A proline marks this site: it sits in a loop between two helical stretches of the target, a DUF4351 domain-containing protein from *Sorangium cellulosum*. A binder here must meet that loop and the helices on either side, which offer leucines, threonines and several charged side chains. All structures and binding effects described below were computed; nothing was measured.

Target sequence: MTALGRQGRQAGEREGRQEGQRSTLLKQLRLRFGELPEPVVARVRAADAAQIEGWTERVLTSPTLDDCLTER

Starting binder: SSEEAREELEEVSRVYGEDAEEFTVREALTALATIVFRFAERLGISEEDAKRFVEDVVDRNRSTMEEEGKDRVSKEELFDMFERALDELYAAS

Modelled complex:
């Protein structure tokens, strides 16, 4: 296995995990808050890994969609 | 009740995929929070009180799964989590 092949495999694995987390977050947001405004869906799809992880933690305890997506 | 927990489990399965049989810890805890917030709203519990209750339920279940070294939650385990959480919610309301 070449160093280039190892890097490509690791990047693919990270991207797959991130896409899975994003898909799960969208499903949980829909479960929690119903149909999501398209700007919200687009924002989640464009978010980086740190934002997805943070929102995934916030969705557990946020009473409203706005509270969940607010930083801090 | 068992019937309410079953109904919510079926909805969660539909959201994650029709035949989902296992969930990550994060998915399970998020589903648990969802059912508790939903039923708290139906019971007229304030958003603030519901948040505190959800935090407690989530923290306890997360801690239990960490102690057990669990990284996946079966559909049956999720049902049990739902049932216990709803029973606690009704008892507190």
């Amino acid at each position: 296995m070449t160093a280039l092949g190892r890097q490509g495999r690791q990047a693919g694995e990270r991207e797959g995990r991130q896409e899975g987390q994003r898909s799960t977050l969208l499903k949980q947001l829909r479960l929690r808050f119903g149909e999501l405004p398209e700007p919200v869906v687009a924002r989640v799809r464009a978010a980086d890994a740190a934002q997805i992880e943070g929102w995934t933690e916030r969705v557990l305890t946020s009473p409203t969609l706005d509270d969940c997506l607010t930083e801090r | 009740s068992s019937e309410e927990a079953r109904e919510e489990l079926e909805e969660v399965s539909r959201v994650y995929g029709e035949d989902a049989e296992e969930f990550t810890v994060r998915e399970a805890l998020t589903a648990l929070a969802t059912i508790v917030f939903r039923f708290a709203e139906r019971l007229g519990i304030s958003e603030e009180d519901a948040k505190r209750f959800v935090e407690d339920v989530v923290d306890r279940n997360r801690s239990t799964m960490e102690e057990e070294g669990k990284d996946r939650v079966s559909k049956e385990e999720l049902f049990d989590m739902f049932e216990r959480a709803l029973d606690e919610l009704y008892a507190a309301s």

The binder was a 93-residue helical protein. Its second helix lay across the middle of the site, touching the target's Gln28, Arg32, Leu60 and the loop at Ser62 and Pro63. Its first helix reached the target's Lys27, Gln28 and Leu31, and its third met Thr61 and Pro63. Each mutant below was built on the best design so far, which at first was this starting binder.

## Mutant 1: Phe37Leu

Phe37, on the binder's second helix, packed against the target's Arg32, Thr61, Ser62 and Pro63. The edit swapped its aromatic ring for a smaller, branched side chain.

After Phe37Leu, the binder was predicted to hold on to the target more loosely than the best design so far did, so the edit was dropped. No reliable placement emerged for the leucine. Perhaps it was too small to cover the surface the flat ring had covered.

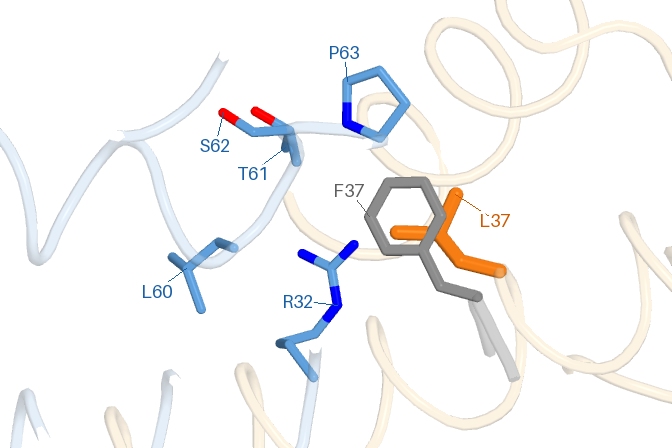
Phe37 (gray) and its replacement Leu37 (orange) beside the target's Arg32, Leu60, Thr61, Ser62 and Pro63 (blue). Each close-up shows one of several predicted models, with close polar atoms joined by dashes; the description keeps to bonds found in a majority of the models.

## Mutant 2: Glu27Gly and Arg38Met

Both edits fell on the second helix. Glu27 packed on the target's Thr24, while the side chain of Arg38 hydrogen-bonded to the backbone of the target's Leu31.

With Glu27Gly and Arg38Met in place, the target was predicted to be engaged far worse than by the best design so far, which stayed unchanged. The new side chains could not be placed with confidence. Methionine cannot replace arginine's hydrogen bond, which may have contributed, but the pair does not show which edit did the harm.

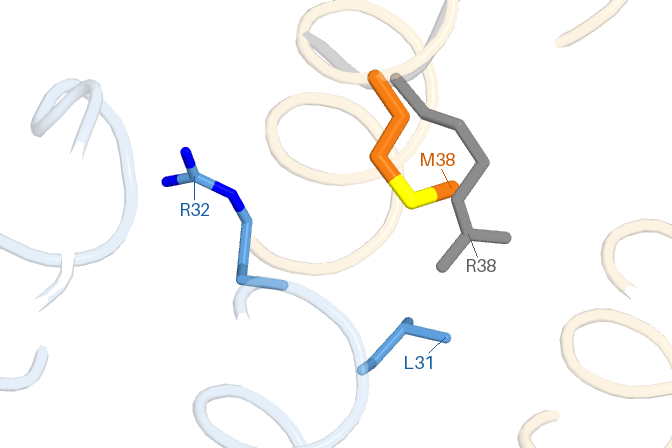
Arg38Met, with the mutant laid onto the earlier design's pose, near the target's Leu31 and Arg32.

## Mutant 3: Glu11Gln, Arg26Gln, Thr30Val and Phe37Arg

Glu11, on the first helix, had no steady contact. On the second, Arg26 packed on the target's Thr56, Thr30 on Gln28, Val59 and Leu60, and Phe37 on Arg32 and the loop.

My guess, from the prediction, is that these four edits together weakened binding greatly. The best design so far was kept. The mutant's contacts were too uncertain to read, but Phe37Arg would have set a positive charge near the target's own Arg32, a plausible source of repulsion.

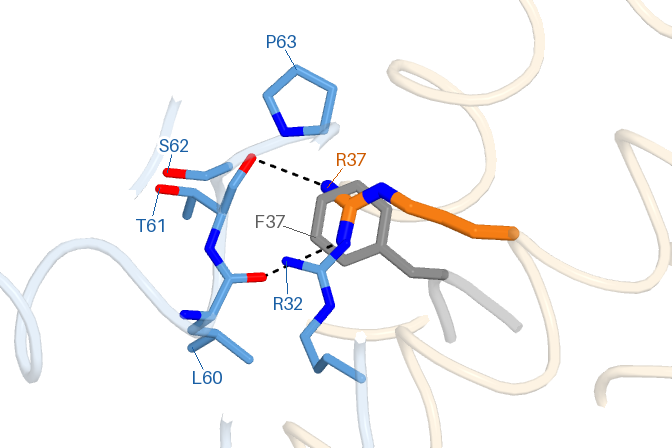
Phe37Arg beside the target's Arg32, Leu60, Thr61, Ser62 and Pro63.

## Mutant 4: Glu11Gln, Tyr16His, Glu47Ile and Glu55Arg

Tyr16, on the first helix, packed on and hydrogen-bonded to the target's Gln28. On the third helix, Glu47 packed on Pro63 and Glu55 on Thr61. Glu11 again had no steady contact.

With these edits, predicted binding came out far weaker than for the best design so far, and none was carried forward. The modelled interface was not dependable enough to explain the loss or to assign it to any one edit.

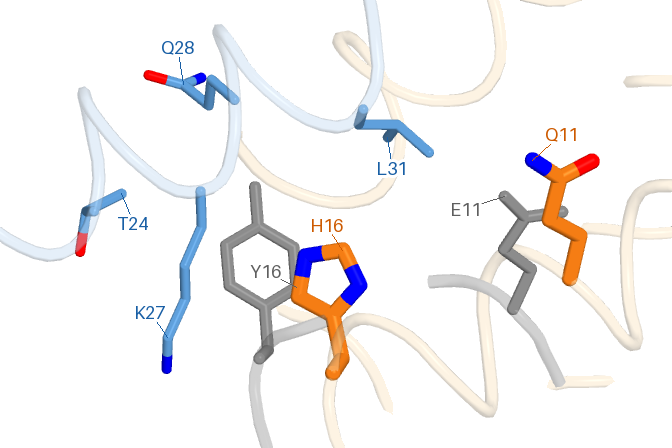
Tyr16His and Glu11Gln near the target's Thr24, Lys27, Gln28 and Leu31.

## Mutant 5: Lys51Ser

Lys51, on the third helix, used its side chain to hydrogen-bond to the backbone of the target's Thr61. The edit replaced a long, charged side chain with a short, neutral one.

Engineered into the best design so far, Lys51Ser was predicted to loosen binding to the target, and it was set aside. The serine had no trustworthy position. It was probably too short to reach what lysine had reached.

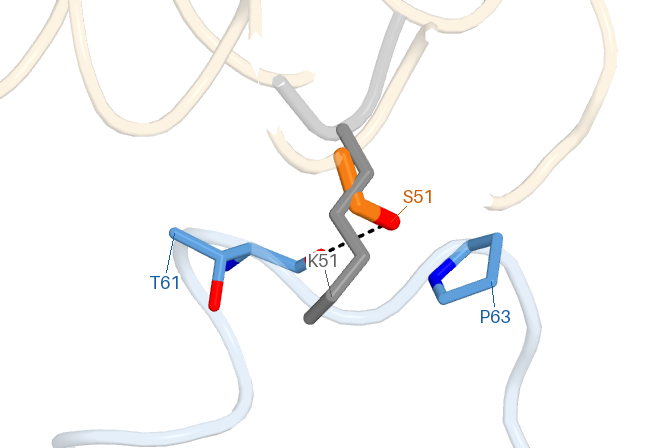
Lys51Ser beside the target's Thr61 and Pro63.

## Mutant 6: Ala33Ser

Ala33 sat mid-way along the second helix, its small methyl group packed on the target's Leu60. The edit added a hydroxyl at little cost in size.

By prediction, Ala33Ser may render the binder more potent at binding the target than the best design so far, and this mutant took over that role. Ser33 still packed on Leu60 and now also hydrogen-bonded to its backbone. That added polar contact is the likely reason, since this was the only edit.

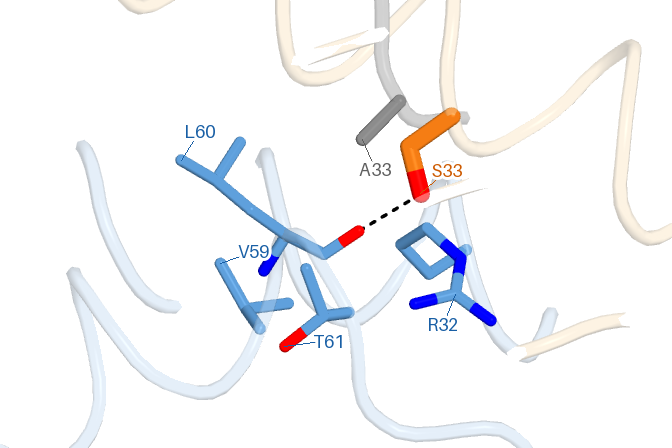
Ala33Ser beside the target's Arg32, Val59, Leu60 and Thr61.

## Mutant 7: Val54Met

Val54, on the third helix, packed on the target's Thr61. The edit offered a longer, more flexible nonpolar side chain.

After Val54Met, the binder was predicted to hold on to the target about as tightly as the best design so far did, so valine stayed. Met54 kept the contact with Thr61. Elsewhere, Lys51 gained a salt bridge with the target's Asp67, and the binder's Leu29 and Val58 packed on Leu60, while Thr34 lost Arg32. Both residues are nonpolar, which may be why the swap mattered little.

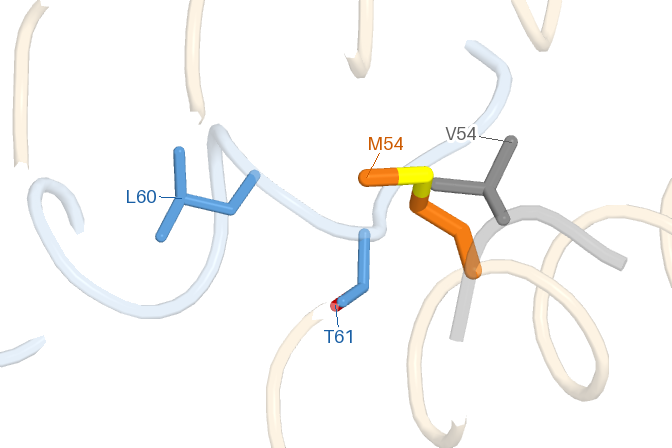
Val54Met beside the target's Leu60 and Thr61.

## Mutant 8: Tyr16Leu, Arg26Gln, Glu47His and Lys51Arg

In the best design so far, Tyr16 packed on the target's Lys27 and Leu31. Arg26 packed on Gln28 and Thr56 and formed a salt bridge with Glu57. Glu47 packed on Pro63, and Lys51 hydrogen-bonded to the backbone of Thr61.

With these four edits in place, the target was predicted to be engaged better than by the best design so far, and all four were carried forward. Leu16 and His47 kept their predecessors' contacts. Gln26 kept only Gln28, and the binder's Arg62 also lost a salt bridge with Glu57. Arg51 held the Thr61 hydrogen bond, packed on Thr61 and Pro63, and added a salt bridge with Asp67. That opposite-charge pairing may have helped, but the edits were not separated.

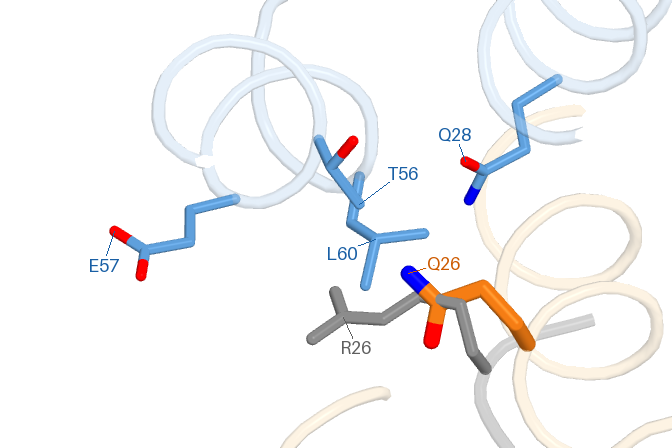
Arg26Gln near the target's Gln28, Thr56, Glu57 and Leu60.

## Mutant 9: Thr30Val and Phe37Tyr

Thr30 now hydrogen-bonded to the target's Gln28 and packed on Gln28, Leu31 and Arg32. Phe37 still packed on Arg32, Thr61, Ser62 and Pro63. One edit removed a hydroxyl; the other added one.

My guess, from the prediction, is that this pair strengthened binding, and the mutant became the best design so far. Val30 kept Gln28 and Arg32 but gave up the hydrogen bond. Tyr37 kept all of phenylalanine's packing and hydrogen-bonded to the backbone of Thr61. Gln26 gained a hydrogen bond to the backbone of Thr56, though Arg51 now lay near the like-charged Arg58. These contacts do not settle which edit helped.

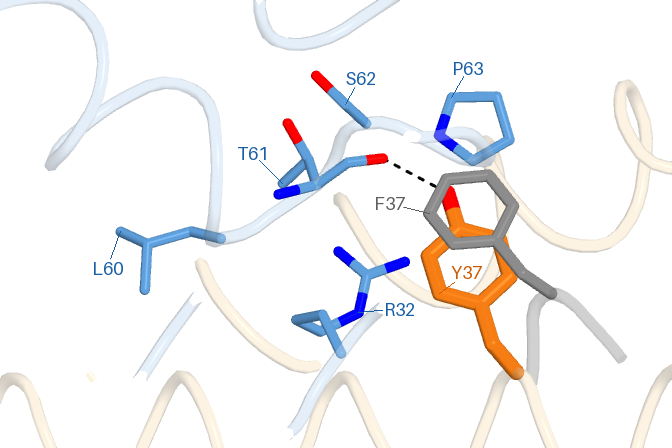
Phe37Tyr beside the target's Arg32, Leu60, Thr61, Ser62 and Pro63.

## Mutant 10: Val30Leu, Ala31Leu, Tyr37Asn and Arg38Val

All four positions lay on the second helix. Val30 packed on the target's Gln28 and Arg32, and Tyr37 on Arg32 and the loop. Ala31 and Arg38 made only slight contact with Leu31.

With these edits, predicted binding came out far weaker than for the best design so far, which was retained. The binder settled in a different pose: Leu30 packed on Thr24 and Thr56, Leu31 on Thr24 and Lys27, and Val38 on Arg32. Asn37 had little more than a touch of Leu60. Losing the ring's broad packing may have contributed, but four edits changed at once.

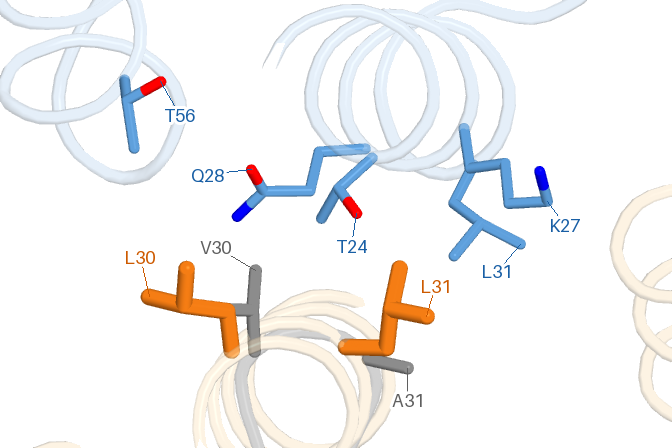
Val30Leu and Ala31Leu, with the old binder laid onto the new pose, near the target's Thr24, Lys27, Gln28, Leu31 and Thr56.

## Mutant 11: Glu55Lys

Glu55, on the third helix, packed on the target's Thr61. The edit reversed its charge.

Engineered into the best design so far, Glu55Lys was predicted to preserve binding to the target, and it was not adopted. Lys55 packed on Thr61 as before. Thr61 is uncharged, which may explain why the reversal mattered so little.

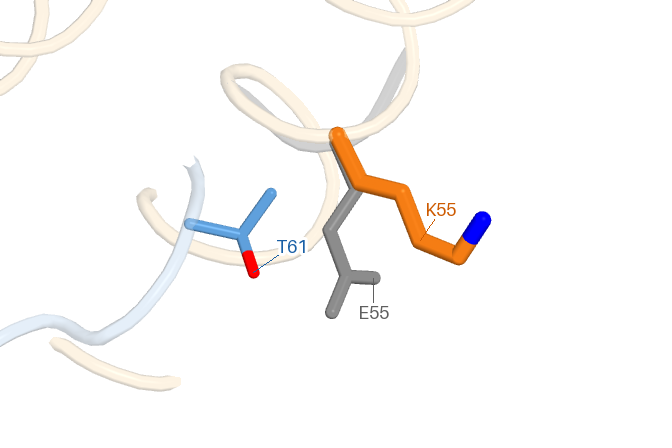
Glu55Lys beside the target's Thr61.

## Mutant 12: Glu11Gln, Tyr37Phe, Glu67Ser and Ala85Ser

Only Tyr37 was in steady contact, packing on Arg32, Thr61, Ser62 and Pro63 and hydrogen-bonding to the backbone of Thr61. Glu11, Glu67 and Ala85, on the first, third and fourth helices, had no steady contact.

By prediction, these edits may render the binder about as potent at binding the target as the best design so far, which remained in place. Phe37 lost the hydrogen bond but kept all the packing. The retained ring may account for most of this position's value.

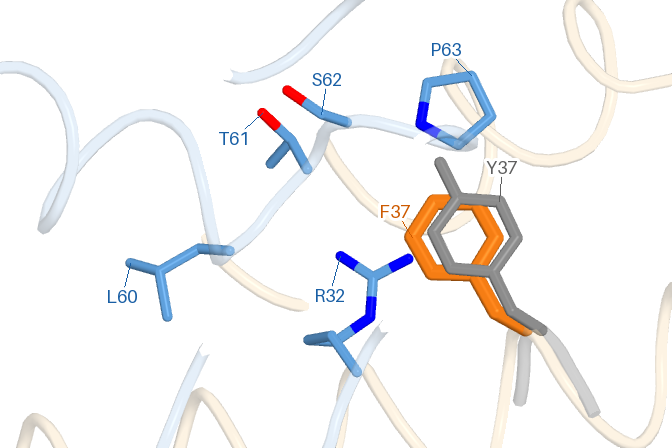
Tyr37Phe beside the target's Arg32, Leu60, Thr61, Ser62 and Pro63.

## Mutant 13: Val30Asp

Val30 packed on the target's Gln28 and Arg32 from the second helix. The edit put a negative charge in place of a compact nonpolar side chain.

After Val30Asp, the binder was predicted to hold on to the target far more loosely than the best design so far did, and valine was kept. The aspartate's surroundings could not be modelled reliably. A charge probably fits poorly in this packed spot, even with an arginine nearby.

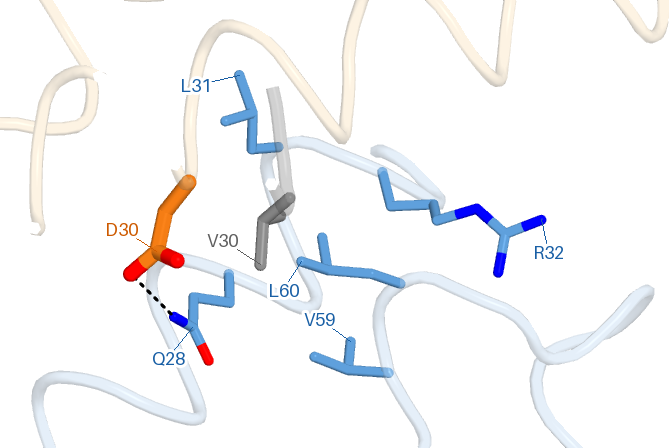
Val30Asp near the target's Gln28, Leu31, Arg32, Val59 and Leu60.

## Mutant 14: Leu32Ile and Tyr37Phe

Leu32, on the second helix, had no steady contact with the target. Tyr37 had the same packing and hydrogen bond as before.

With both edits in place, the target was predicted to be engaged about as well as by the best design so far, so neither was carried forward. Phe37 again kept the packing without the hydrogen bond, consistent with the ring mattering more than the hydroxyl.

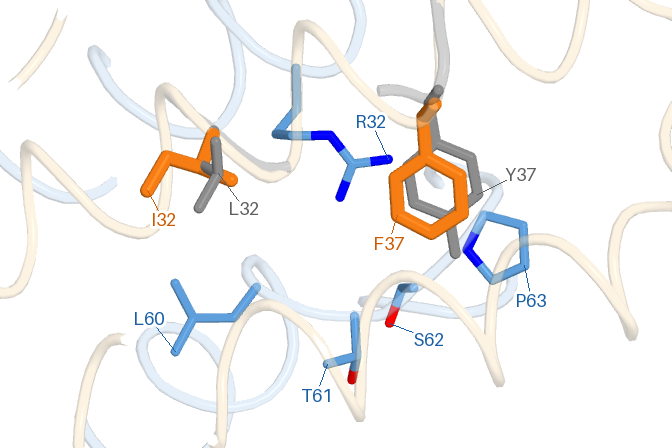
Tyr37Phe and Leu32Ile near the target's Arg32, Leu60, Thr61, Ser62 and Pro63.

## Mutant 15: Val15Thr

Val15, on the first helix, packed on the target's Leu31. The edit kept a similar size but introduced a hydroxyl.

My guess, from the prediction, is that Val15Thr left binding essentially unchanged; valine stayed. Thr15 packed on Leu31 too, and its similar size is the likely reason.

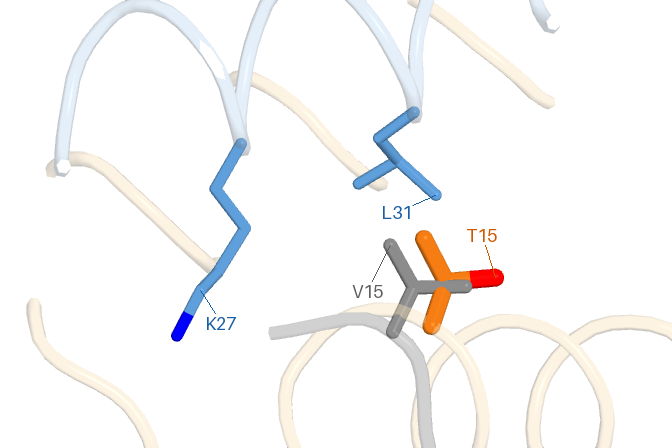
Val15Thr beside the target's Lys27 and Leu31.

## Mutant 16: Leu16Met, Thr24Tyr, Gln26Tyr and Tyr37Lys

Leu16 packed on the target's Leu31. Gln26 hydrogen-bonded to Gln28 and to the backbone of Thr56, and packed on Gln28, Thr56 and Leu60. Tyr37 held Arg32 and the loop, while Thr24 had no steady contact.

With these edits, predicted binding came out far weaker than for the best design so far, and all four were rejected. No dependable contacts could be assigned. Tyr37Lys replaced the ring with a positive charge near Arg32, a possible cause, but its share is unknown.

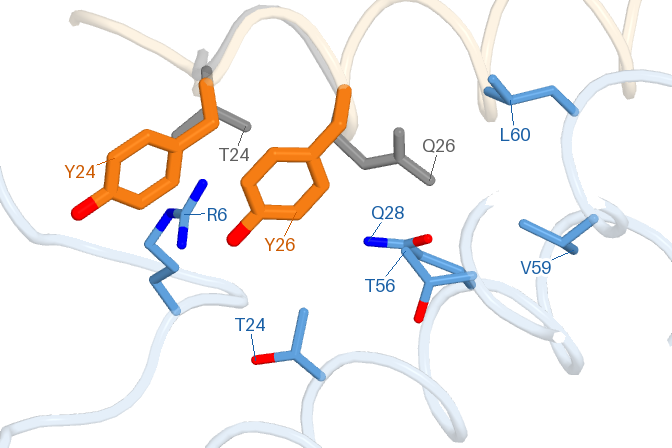
Gln26Tyr and Thr24Tyr, with the mutant laid onto the earlier design's pose, near the target's Arg6, Thr24, Gln28, Thr56, Val59 and Leu60.

## Mutant 17: Leu9Ile and Tyr37Phe

Leu9, on the first helix, had no steady contact. Tyr37 again packed on Arg32 and the loop and hydrogen-bonded to the backbone of Thr61.

Engineered into the best design so far, the two edits were predicted to preserve binding to the target, and they were not adopted. Phe37 kept the packing. Val30 and Ser33 gained contact with Leu60 as Gln26 lost it. The preserved ring contact again seems the simplest explanation.

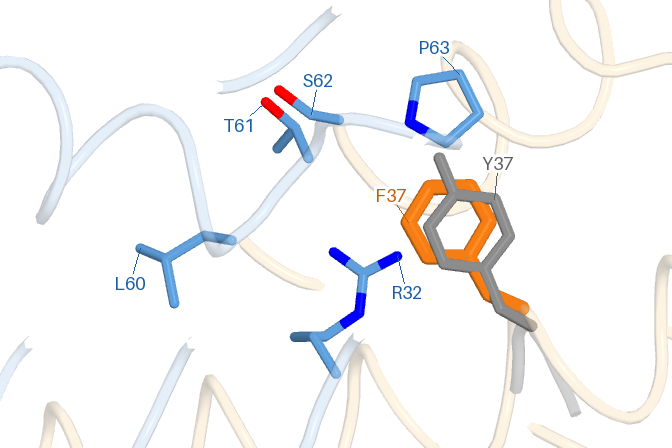
Tyr37Phe beside the target's Arg32, Leu60, Thr61, Ser62 and Pro63.

## The design that remained

The overall best was the mutant carrying Thr30Val and Phe37Tyr on top of Ala33Ser, Tyr16Leu, Arg26Gln, Glu47His and Lys51Arg. It was predicted to bind far better than the starting binder, through a confidently modelled interface.

Final binder: SSEEAREELEEVSRVLGEDAEEFTVQEALVALSTIVYRFAERLGISHEDARRFVEDVVDRNRSTMEEEGKDRVSKEELFDMFERALDELYAAS

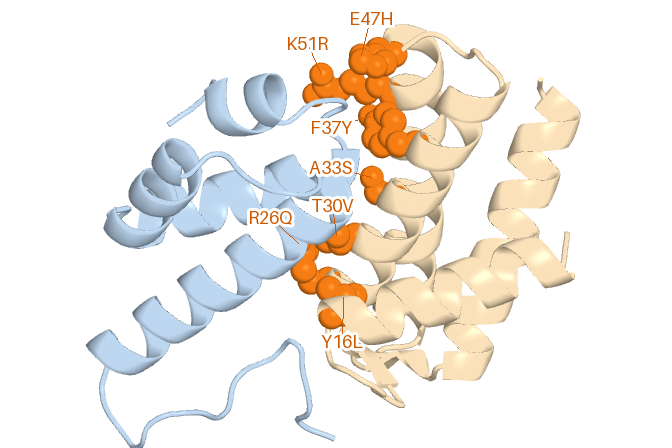
The whole final complex, with the target in pale blue, the binder in pale orange and the side chains that differ from the start as orange spheres.

## What this target wants from a binder

The predictions favored an aromatic ring at binder position 37, against the target's Arg32, Thr61, Ser62 and Pro63. Leucine alone was worse. Phenylalanine and tyrosine came out about equal, although each return to phenylalanine came with other edits. Arginine, asparagine and lysine appeared there only in groups that fared far worse.

Position 33 favored a small side chain with a hydroxyl, able to pack on Leu60 and hydrogen-bond to its backbone. Position 30 favored a compact, uncharged residue: valine sat in the final design, and aspartate alone was highly damaging. Position 51 favored a long, positively charged side chain that could reach the backbone of Thr61 and, as arginine, pair with Asp67. Serine there was worse.

The evidence was softer where edits came together. Leucine at 16, glutamine at 26 and histidine at 47 all arrived in one improved group, covering Leu31, Gln28 with Thr56, and Pro63 respectively. Arginine at 38 was replaced only in groups that failed, so keeping it is the cautious choice. Positions 15, 54 and 55 were more forgiving: each accepted its single edit with little predicted change.

What the predictions favored avoiding was a charge at position 30, a short side chain at 51, and the loss of the ring at 37.